# Mutating a nanobody against an anti-anti-sigma factor

The target, an anti-anti-sigma factor from Actinoplanes friuliensis: MVRVTVSGDVDAGTAPMLDRALQQALDQGQDRLEIDLAGVTHFSCAGLVVLVQTAERCRGDFVVVRTAAAVRRLLRVLDPPPLPSASSEGVTAELRF

The starting nanobody, numbered sequentially like the target: EVQLVESGGGLVQAGGSLGLSCSASGLTEGLYVMGWYRQAPGKQREFVARISSSGSTDYADTVKGRFTISRDNAKNTVYLQMNSLKPEDTAVYYCSSRRLFGPMYWGQGTLVTVSS

The two are predicted to dock like this:
């Protein structure tokens, strides 16, 4: 399992860095990618596009384990799943914007 | 509850063709990525092909040009057309489904045997 933790603003300026980090996480070839967005303070359509494109390329589990209110409102429009329990094990990456 | 049922497996001569289908039921609201994986005896399960809800496709290098994945959204069915089969393609083939954000679901598998 690989986990990517994101905090701060996700917008058109920061989305390319998020995209690179998620591609690096996919390249590790793990069977599960977890994304923690609880620290995100703003989340634009640019960020959503990155998540959707990454989810479509992911060959294993792709799970958003925590969200902030701004993220949750946007995700409900596309794919309103129940919130899963977060795993405490695996490789992590932190992104601060 | 999501259920995936594969069909179409069997014995085929090398160089031949075989079509697999996978019928999905119990899919909840949302976008799904569908795919095929295979597992040969004594080996790990490997990716074969996937198709997104929009129709974008991806293939393992070992099958490009020989295998074609397609889907019929009205029937919730995904297909794998396998041409120019080799003995190395012998495996149990598994259908897969995943919500855009979520875990993988698997079928029971269908055996494909390619004899020389």
């Amino acid at each position: 399992m690989v986990r990517v933790t994101v905090s701060g603003d996700v917008d058109a300026g920061t989305a390319p860095m998020l995209d690179r980090a998620l591609q690096q996480a996919l390249d590790q070839g793990q069977d599960r990618l977890e994304i923690d967005l609880a620290g995100v303070t703003h989340f634009s359509c640019a960020g959503l596009v990155v998540l959707v494109q990454t989810a479509e390329r992911c060959r294993g589990d792709f799970v958003v384990v925590r969200t902030a209110a701004a993220v949750r409102r946007l995700l409900r429009v596309l794919d309103p799943p129940p919130l899963p329990s977060a795993s405490s094990e695996g490789v992590t990456a932190e992104l601060r914007f | 509850e999501v259920q995936l049922v594969e069909s179409g497996g069997g014995l085929v001569q090398a160089g031949g063709s075989l079509g697999l289908s996978c019928s999905a039921s119990g899919l909840t609201e949302g976008l799904y990525v569908m795919g095929w994986y295979r597992q040969a005896p004594g080996k790990q399960r490997e990716f074969v092909a996937r198709i997104s809800s929009s129709g974008s496709t991806d293939y393992a290098d070992t099958v490009k040009g020989r295998f074609t994945i397609s889907r019929d959204n009205a029937k919730n069915t995904v297909y794998l057309q396998m041409n120019s089969l080799k003995p190395e393609d012998t495996a149990v083939y598994y259908c897969s489904s995943r919500r855009l954000f979520g875990p993988m679901y698997w079928g029971q598998g269908t055996l494909v045997t390619v004899s020389s």

Every structure and binding effect described here is a computational prediction, not a measurement.

## 1. R50W and F101N

The nanobody's R50, in CDR2, hydrogen-bonds to the backbone of target E56 and R57, close to the like-charged R59. Its F101, in CDR3, rests against target L51, A55, F62, L75 and D79. With R50W and F101N, the modelled complex seems far more loosely bound. No reliable pose emerges, though a polar asparagine probably suits the largely hydrophobic site poorly. The starting design remains the parent sequence, the best so far and the basis for new mutants.

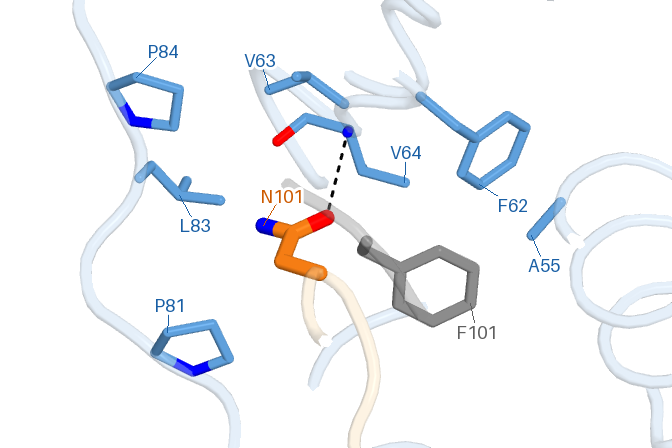
F101N near target A55, F62 and V64, with the old side chain gray, the new one orange and target residues blue. Here and below, any dashes link polar atoms that lie close in one sampled model; the text goes by what most predictions agree on, which may be fewer bonds.

## 2. R99E and M104I

In CDR3, R99 forms a salt bridge with target D79, while M104 lies against target G60 and bonds through its backbone to D61. It would seem that R99E with M104I leaves predicted affinity much lower. The pose is uncertain, but placing an acid opposite D79 could turn attraction into repulsion.

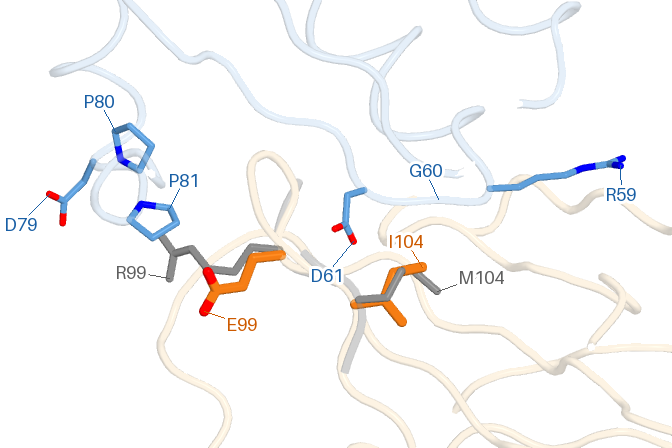
R99E and M104I near target G60, D61 and D79.

## 3. D58R and M104S

D58, in CDR2, makes a salt bridge with target R59, and M104 covers target G60. Relative to the parent sequence, D58R with M104S is predicted to weaken the association greatly. The mutant cannot be placed reliably. Two arginines may repel each other, and serine offers little surface to cover G60.

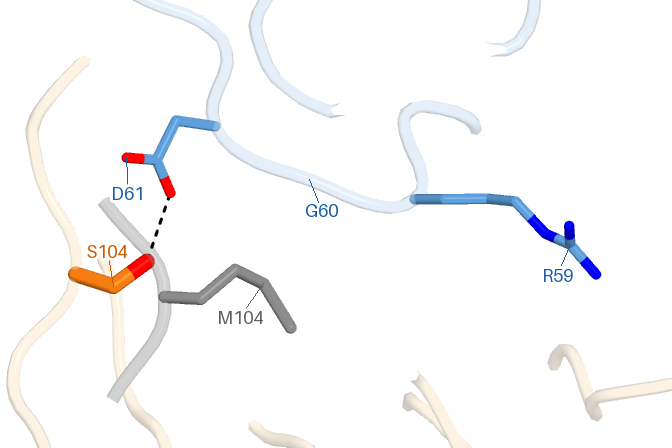
M104S near target R59, G60 and D61.

## 4. R98K and P103G

In CDR3, R98 hydrogen-bonds to the backbone of target A55, C58 and G60, while P103 only grazes target D61. For R98K with P103G, the direction of predicted binding is downward, and the pose is unresolved. Lysine keeps the charge but lacks arginine's broad spread of hydrogen-bond donors, and glycine may loosen the loop.

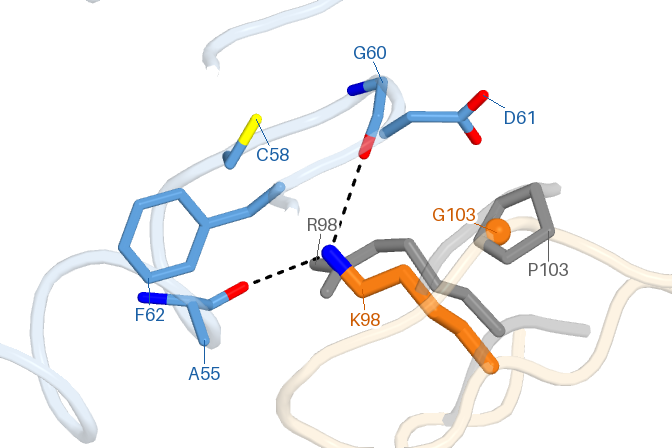
R98K and P103G near target A55, C58, G60 and D61.

## 5. R50Y and M104L

R50 bonds to the target backbone at E56 and R57 but sits near the positive R59; M104 touches target G60 and D61. The R50Y, M104L mutant is predicted to bind more tightly than the parent sequence, and replaces it.

Y50 keeps the bond to the E56 backbone and lies against target E56 and R59, while L104 preserves methionine's contacts. Nanobody S52 and S53 gain hydrogen bonds to E56, although L100 and F101 lose their contacts with target D79. A neutral ring plausibly fits beside R59 better than another positive charge does, but the leucine may also contribute.

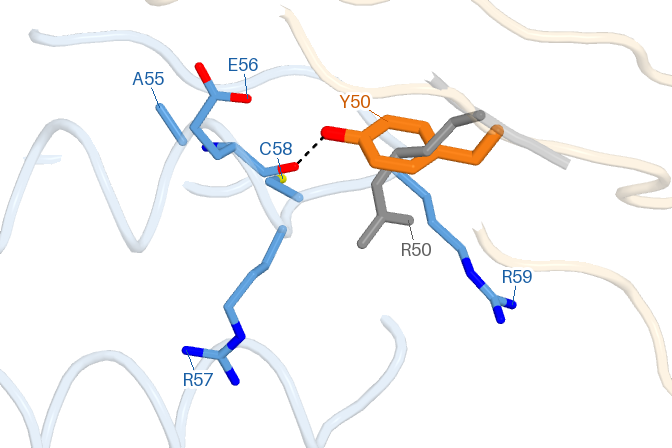
R50Y near target E56, R57 and R59.

## 6. S53I and G102W

S53, in CDR2, bonds to target E56 through both side chain and backbone. G102, in CDR3, shares a backbone-to-backbone hydrogen bond with target F62, a strand residue. With S53I and G102W, the computed complex seems much more loosely bound. No dependable pose results; such close backbone pairing may leave no room for tryptophan.

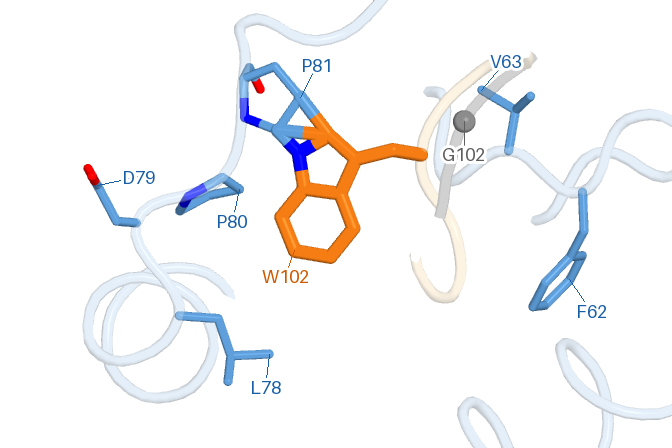
G102W near target F62, V63 and P81.

## 7. G102V and L104H

G102 pairs with the backbone of target F62, and L104 covers target G60 while bonding to D61. G102V with L104H would seem to leave predicted affinity far lower. The geometry is uncertain, but even valine could crowd the strand, and histidine is a more polar cover for G60.

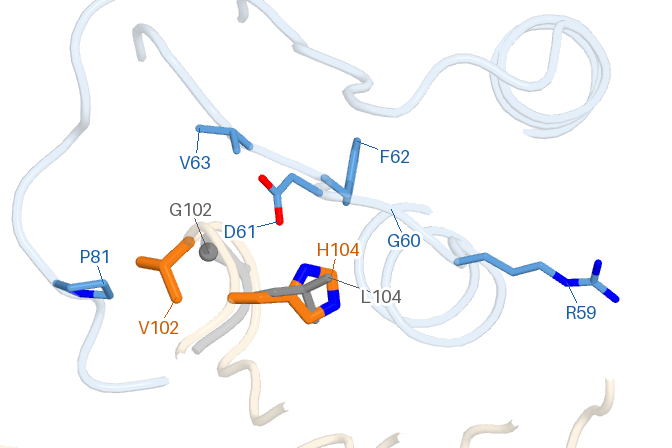
G102V and L104H near target G60, D61 and F62.

## 8. S53A and P103S

S53 bonds to target E56, whereas P103 merely brushes target D61 and V63. Relative to the parent sequence, S53A with P103S strengthens the modelled association, and both mutations are carried forward.

S103 hydrogen-bonds to target R32 and D61, so a small polar group appears to suit these charged strand residues. A53 keeps its backbone bond to E56, and the neighbouring S54 gains a bond to that glutamate, perhaps replacing the lost hydroxyl. Nanobody F101 also reaches target V52.

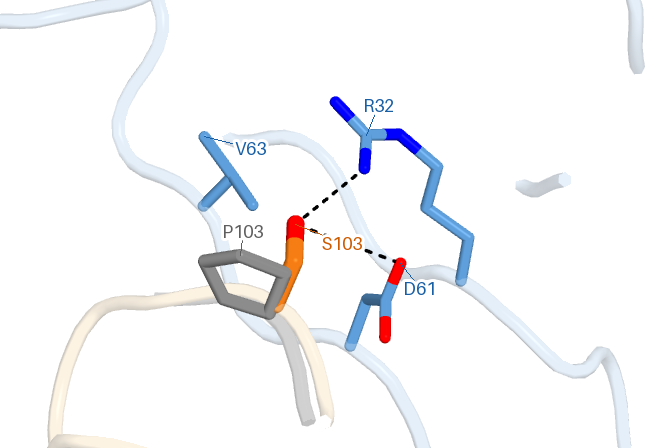
P103S near target R32, D61 and V63.

## 9. S54T and D58N

In CDR2, S54 bonds to target E56 through side chain and backbone, and D58 pairs with target R59. For S54T with D58N, predicted binding moves downward. T54 retains its side-chain bond, but nanobody positions 53 and 54 lose their backbone bonds to E56. N58 reduces the salt bridge to a hydrogen bond. Either loss could matter.

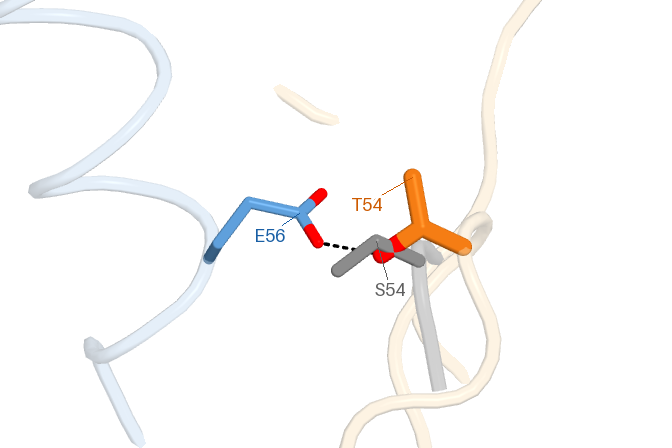
S54T beside target E56.

## 10. S54G and S103W

S54 engages target E56, and S103 bonds to target R32 and D61. The S54G, S103W mutant may well bind far less tightly than the parent sequence, according to the prediction. G54 keeps only the backbone bond. W103 spreads over target D61, V63 and P81 through P84 but loses serine's hydrogen bonds, suggesting that extra surface does not compensate for the lost polar contacts.

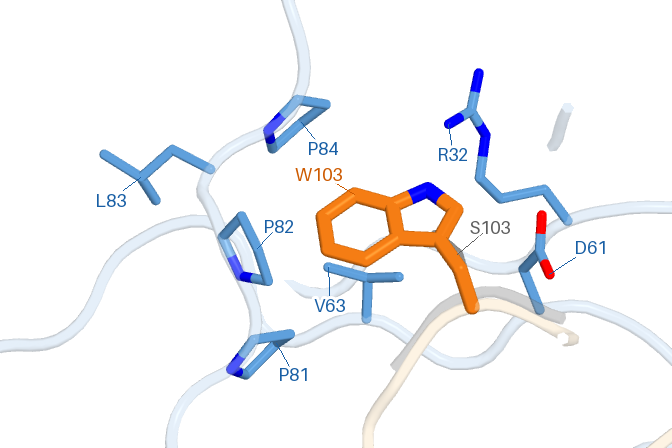
S103W near target R32, D61, V63 and P81 through P84.

## 11. R98H and F101A

R98 bonds to the backbone of target A55, C58 and G60, while F101 nestles among target L51, V52, A55, F62 and L75. With R98H and F101A, the predicted complex seems far more loosely bound, and has no trustworthy pose. Histidine probably cannot match arginine's reach, and alanine would leave the hydrophobic pocket largely empty.

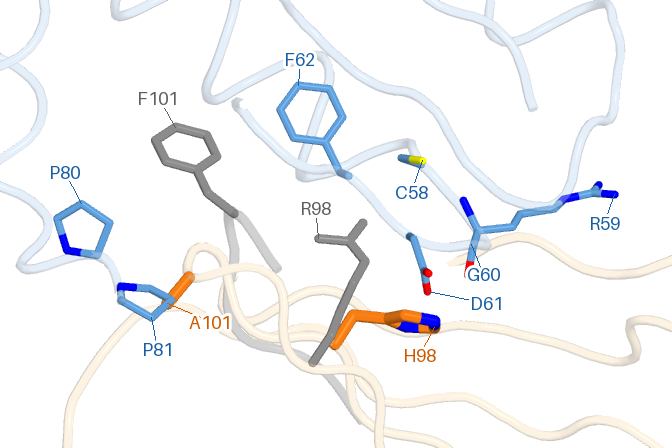
R98H and F101A, laid onto the parent sequence's pose, near target C58, G60 and F62.

## 12. F101L and S103L

F101 occupies the target's hydrophobic pocket, and S103 bonds to target R32 and D61. It would seem that F101L with S103L leaves computed affinity lower. L101 touches target F62, V64, L75, L78 and P80 but leaves L51, V52 and A55, and nanobody L100 loses target V52 and E56. L103 meets target D61 and V63 without serine's bonds. Hydrophobicity alone appears insufficient at these positions.

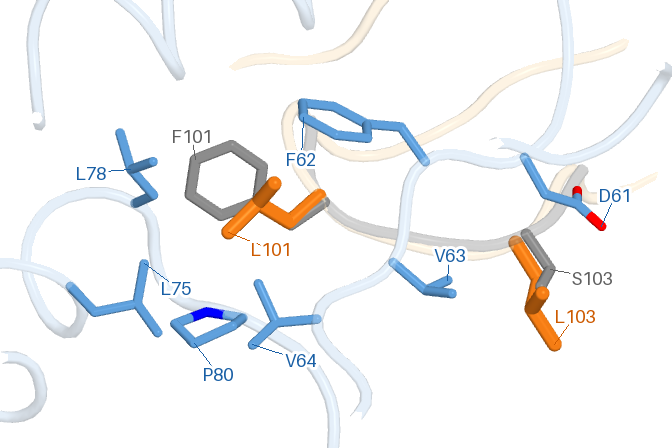
F101L and S103L near target D61, F62, V63 and L75.

## 13. E29S and S56I

Neither E29, in CDR1, nor S56, in CDR2, makes a lasting contact with the target. Relative to the parent sequence, E29S with S56I is predicted to strengthen the association, and this mutant becomes the new parent. S29 still makes no stable contact and I56 only skims target E56, so the contacts do not explain the gain.

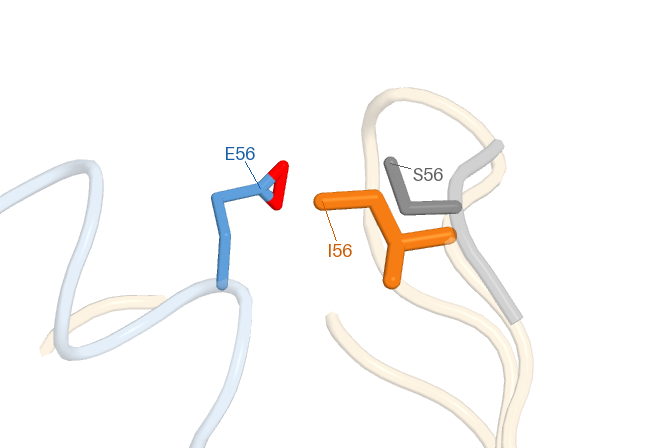
S56I beside target E56.

## 14. S52M and S54E

The CDR2 serines S52 and S54 both hydrogen-bond to target E56. For S52M with S54E, the direction of predicted binding is steeply downward. No convincing pose is found, but methionine removes a hydroxyl donor, and the new glutamate would probably repel the target's.

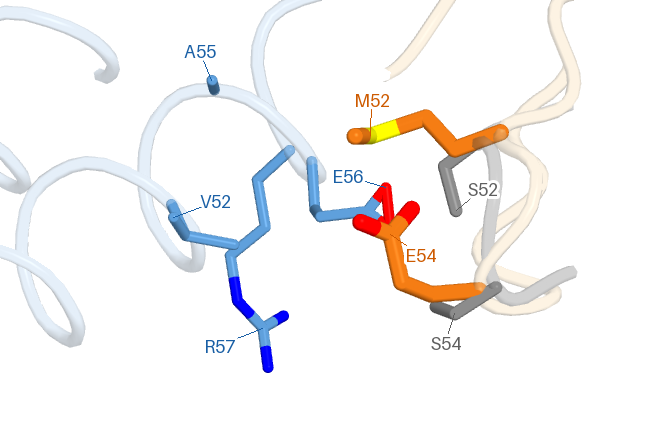
S52M and S54E, laid onto the parent sequence's pose, near target E56 and R57.

## 15. S29L and Y50R

S29 has no regular target partner, while Y50 bonds to the backbone of target E56 and R57 and leans on R57 and R59. The S29L, Y50R mutant is expected to bind less tightly than the parent sequence.

L29 stays clear of the target. R50 keeps the backbone bonds but no longer lies against R59. Nanobody A53 and L100 lose target E56 and F101 loses V52, although Y59 and L100 gain contacts elsewhere. This fits a preference for tyrosine at position 50, without excluding an indirect effect of L29.

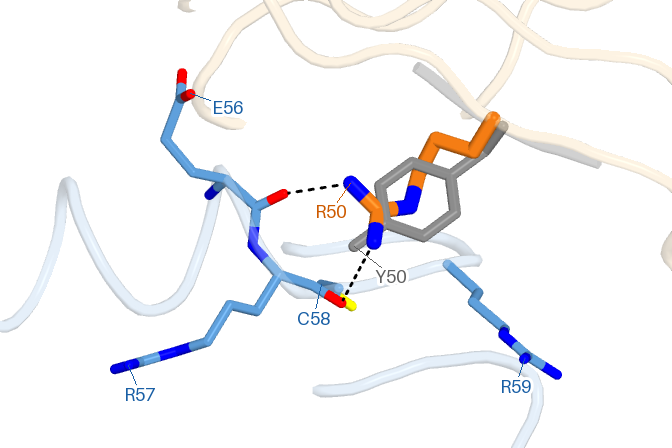
Y50R near target E56, R57 and R59.

## 16. G102L and L104A

G102 pairs with target F62, and L104 shields target G60. With G102L and L104A, the modelled complex seems much more loosely bound. L102 touches target P81 and loses the F62 bond, while nanobody F101 now pairs with the backbone of target F62 and V64. A104 keeps its bond to D61 but uncovers G60. A side chain at 102 may force the loop to shift along the strand, consistent with the tryptophan and valine mutants.

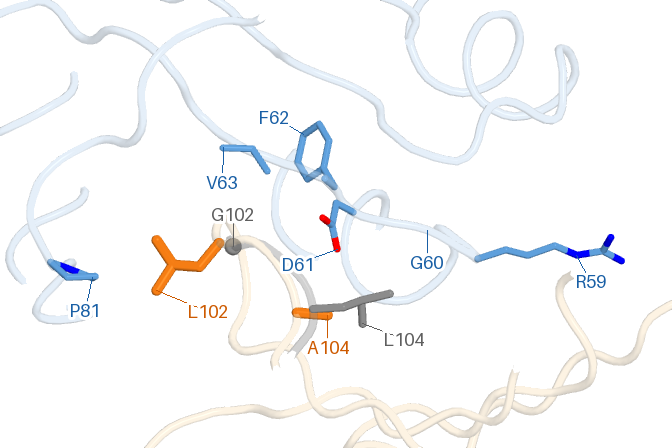
G102L and L104A near target G60, F62 and P81.

## 17. S54D and F101I

S54 bonds to target E56, and F101 contacts target L51, V52, A55, F62, L75 and L78. S54D with F101I would seem to leave predicted affinity far lower. D54 keeps the backbone bond but brings a negative charge against E56, and I101 reaches only target F62 and V64. Repulsion and an underfilled pocket probably both contribute.

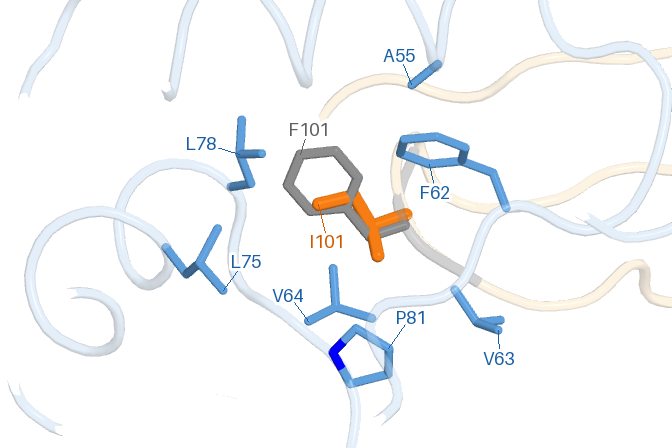
F101I near target A55, F62, V64 and L75.

## 18. Y50R and R98K

Y50 rests on target R57 and R59, and R98 bonds to the backbone of target A55, C58 and G60. Relative to the parent sequence, Y50R with R98K greatly weakens the computed association. R50 bonds to the backbone of target R57 and C58, close to the like-charged R59, and K98 retains only the A55 bond. Nanobody residues 52 to 54 each lose a bond to target E56. The drop exceeds that of mutant 15, hinting that the lysine adds its own cost.

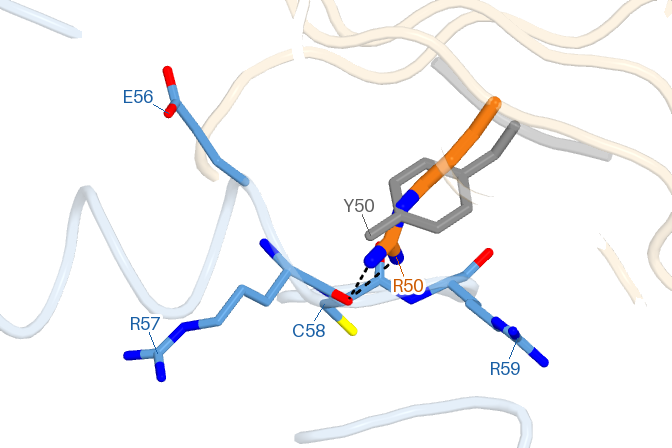
Y50R near target R57, C58 and R59.

## 19. Y50L and S52R

Y50 bonds to the backbone of target E56 and R57, and S52 to the E56 side chain. For Y50L with S52R, predicted binding moves downward. L50 touches only target R59, and R52 lies against E56 without forming a salt bridge. Nanobody A53 and S54 also lose their bonds to E56, suggesting that an opposite charge cannot replace a closely fitted set of small donors.

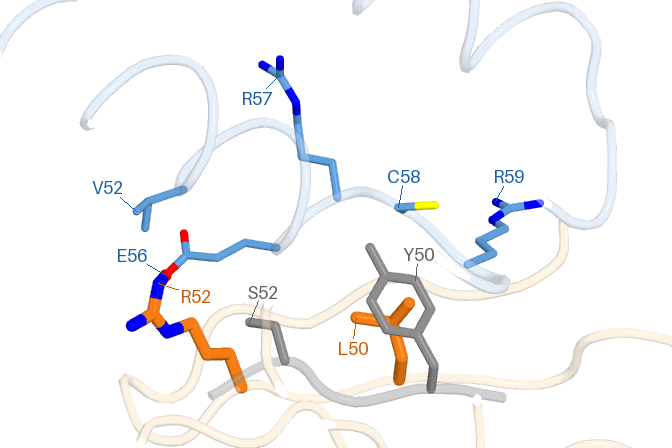
Y50L and S52R near target E56, R57 and R59.

## What the target wants from a binder

The best design is mutant 13, which carries E29S, R50Y, S53A, S56I, P103S and M104L. It has a confidently modelled interface and is predicted to bind far better than the starting nanobody.

Its sequence: EVQLVESGGGLVQAGGSLGLSCSASGLTSGLYVMGWYRQAPGKQREFVAYISASGITDYADTVKGRFTISRDNAKNTVYLQMNSLKPEDTAVYYCSSRRLFGSLYWGQGTLVTVSS

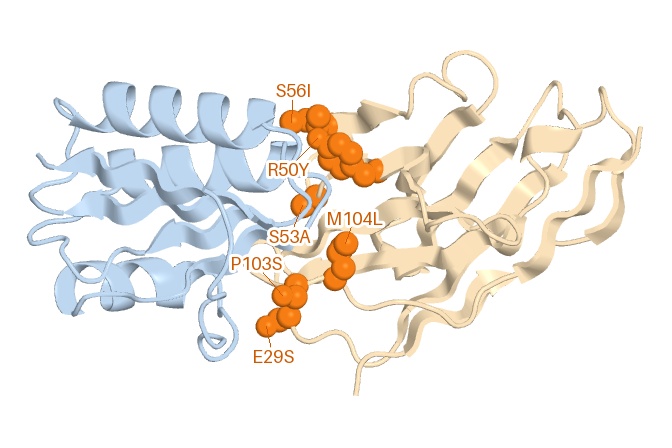
The final complex, with the target pale blue, the nanobody pale orange and side chains that differ from the start as orange spheres.

Because the mutations come in pairs, each position's preference is an inference. In CDR3, the predictions favor arginine at 98 to reach the target backbone at A55, C58 and G60, and phenylalanine at 101 to fill the pocket between the target's helices and F62, with L100 alongside. They favor glycine at 102 for pairing with the strand, serine at 103 for target R32 and D61, and leucine at 104 over target G60. R99 stays beside target D79.

In CDR2, they favor tyrosine at 50 against target R57 and R59, and small residues at 52 to 54 whose hydroxyls and backbones bond to target E56. Framework Y37 and F47 also hold target R59. D58 is retained, although its salt bridge is absent from the final model.

The predictions argue against acids facing target E56 or D79, added positive charge beside target R59, bulk at nanobody positions 52, 102 and 103, and smaller substitutes for R98 or F101.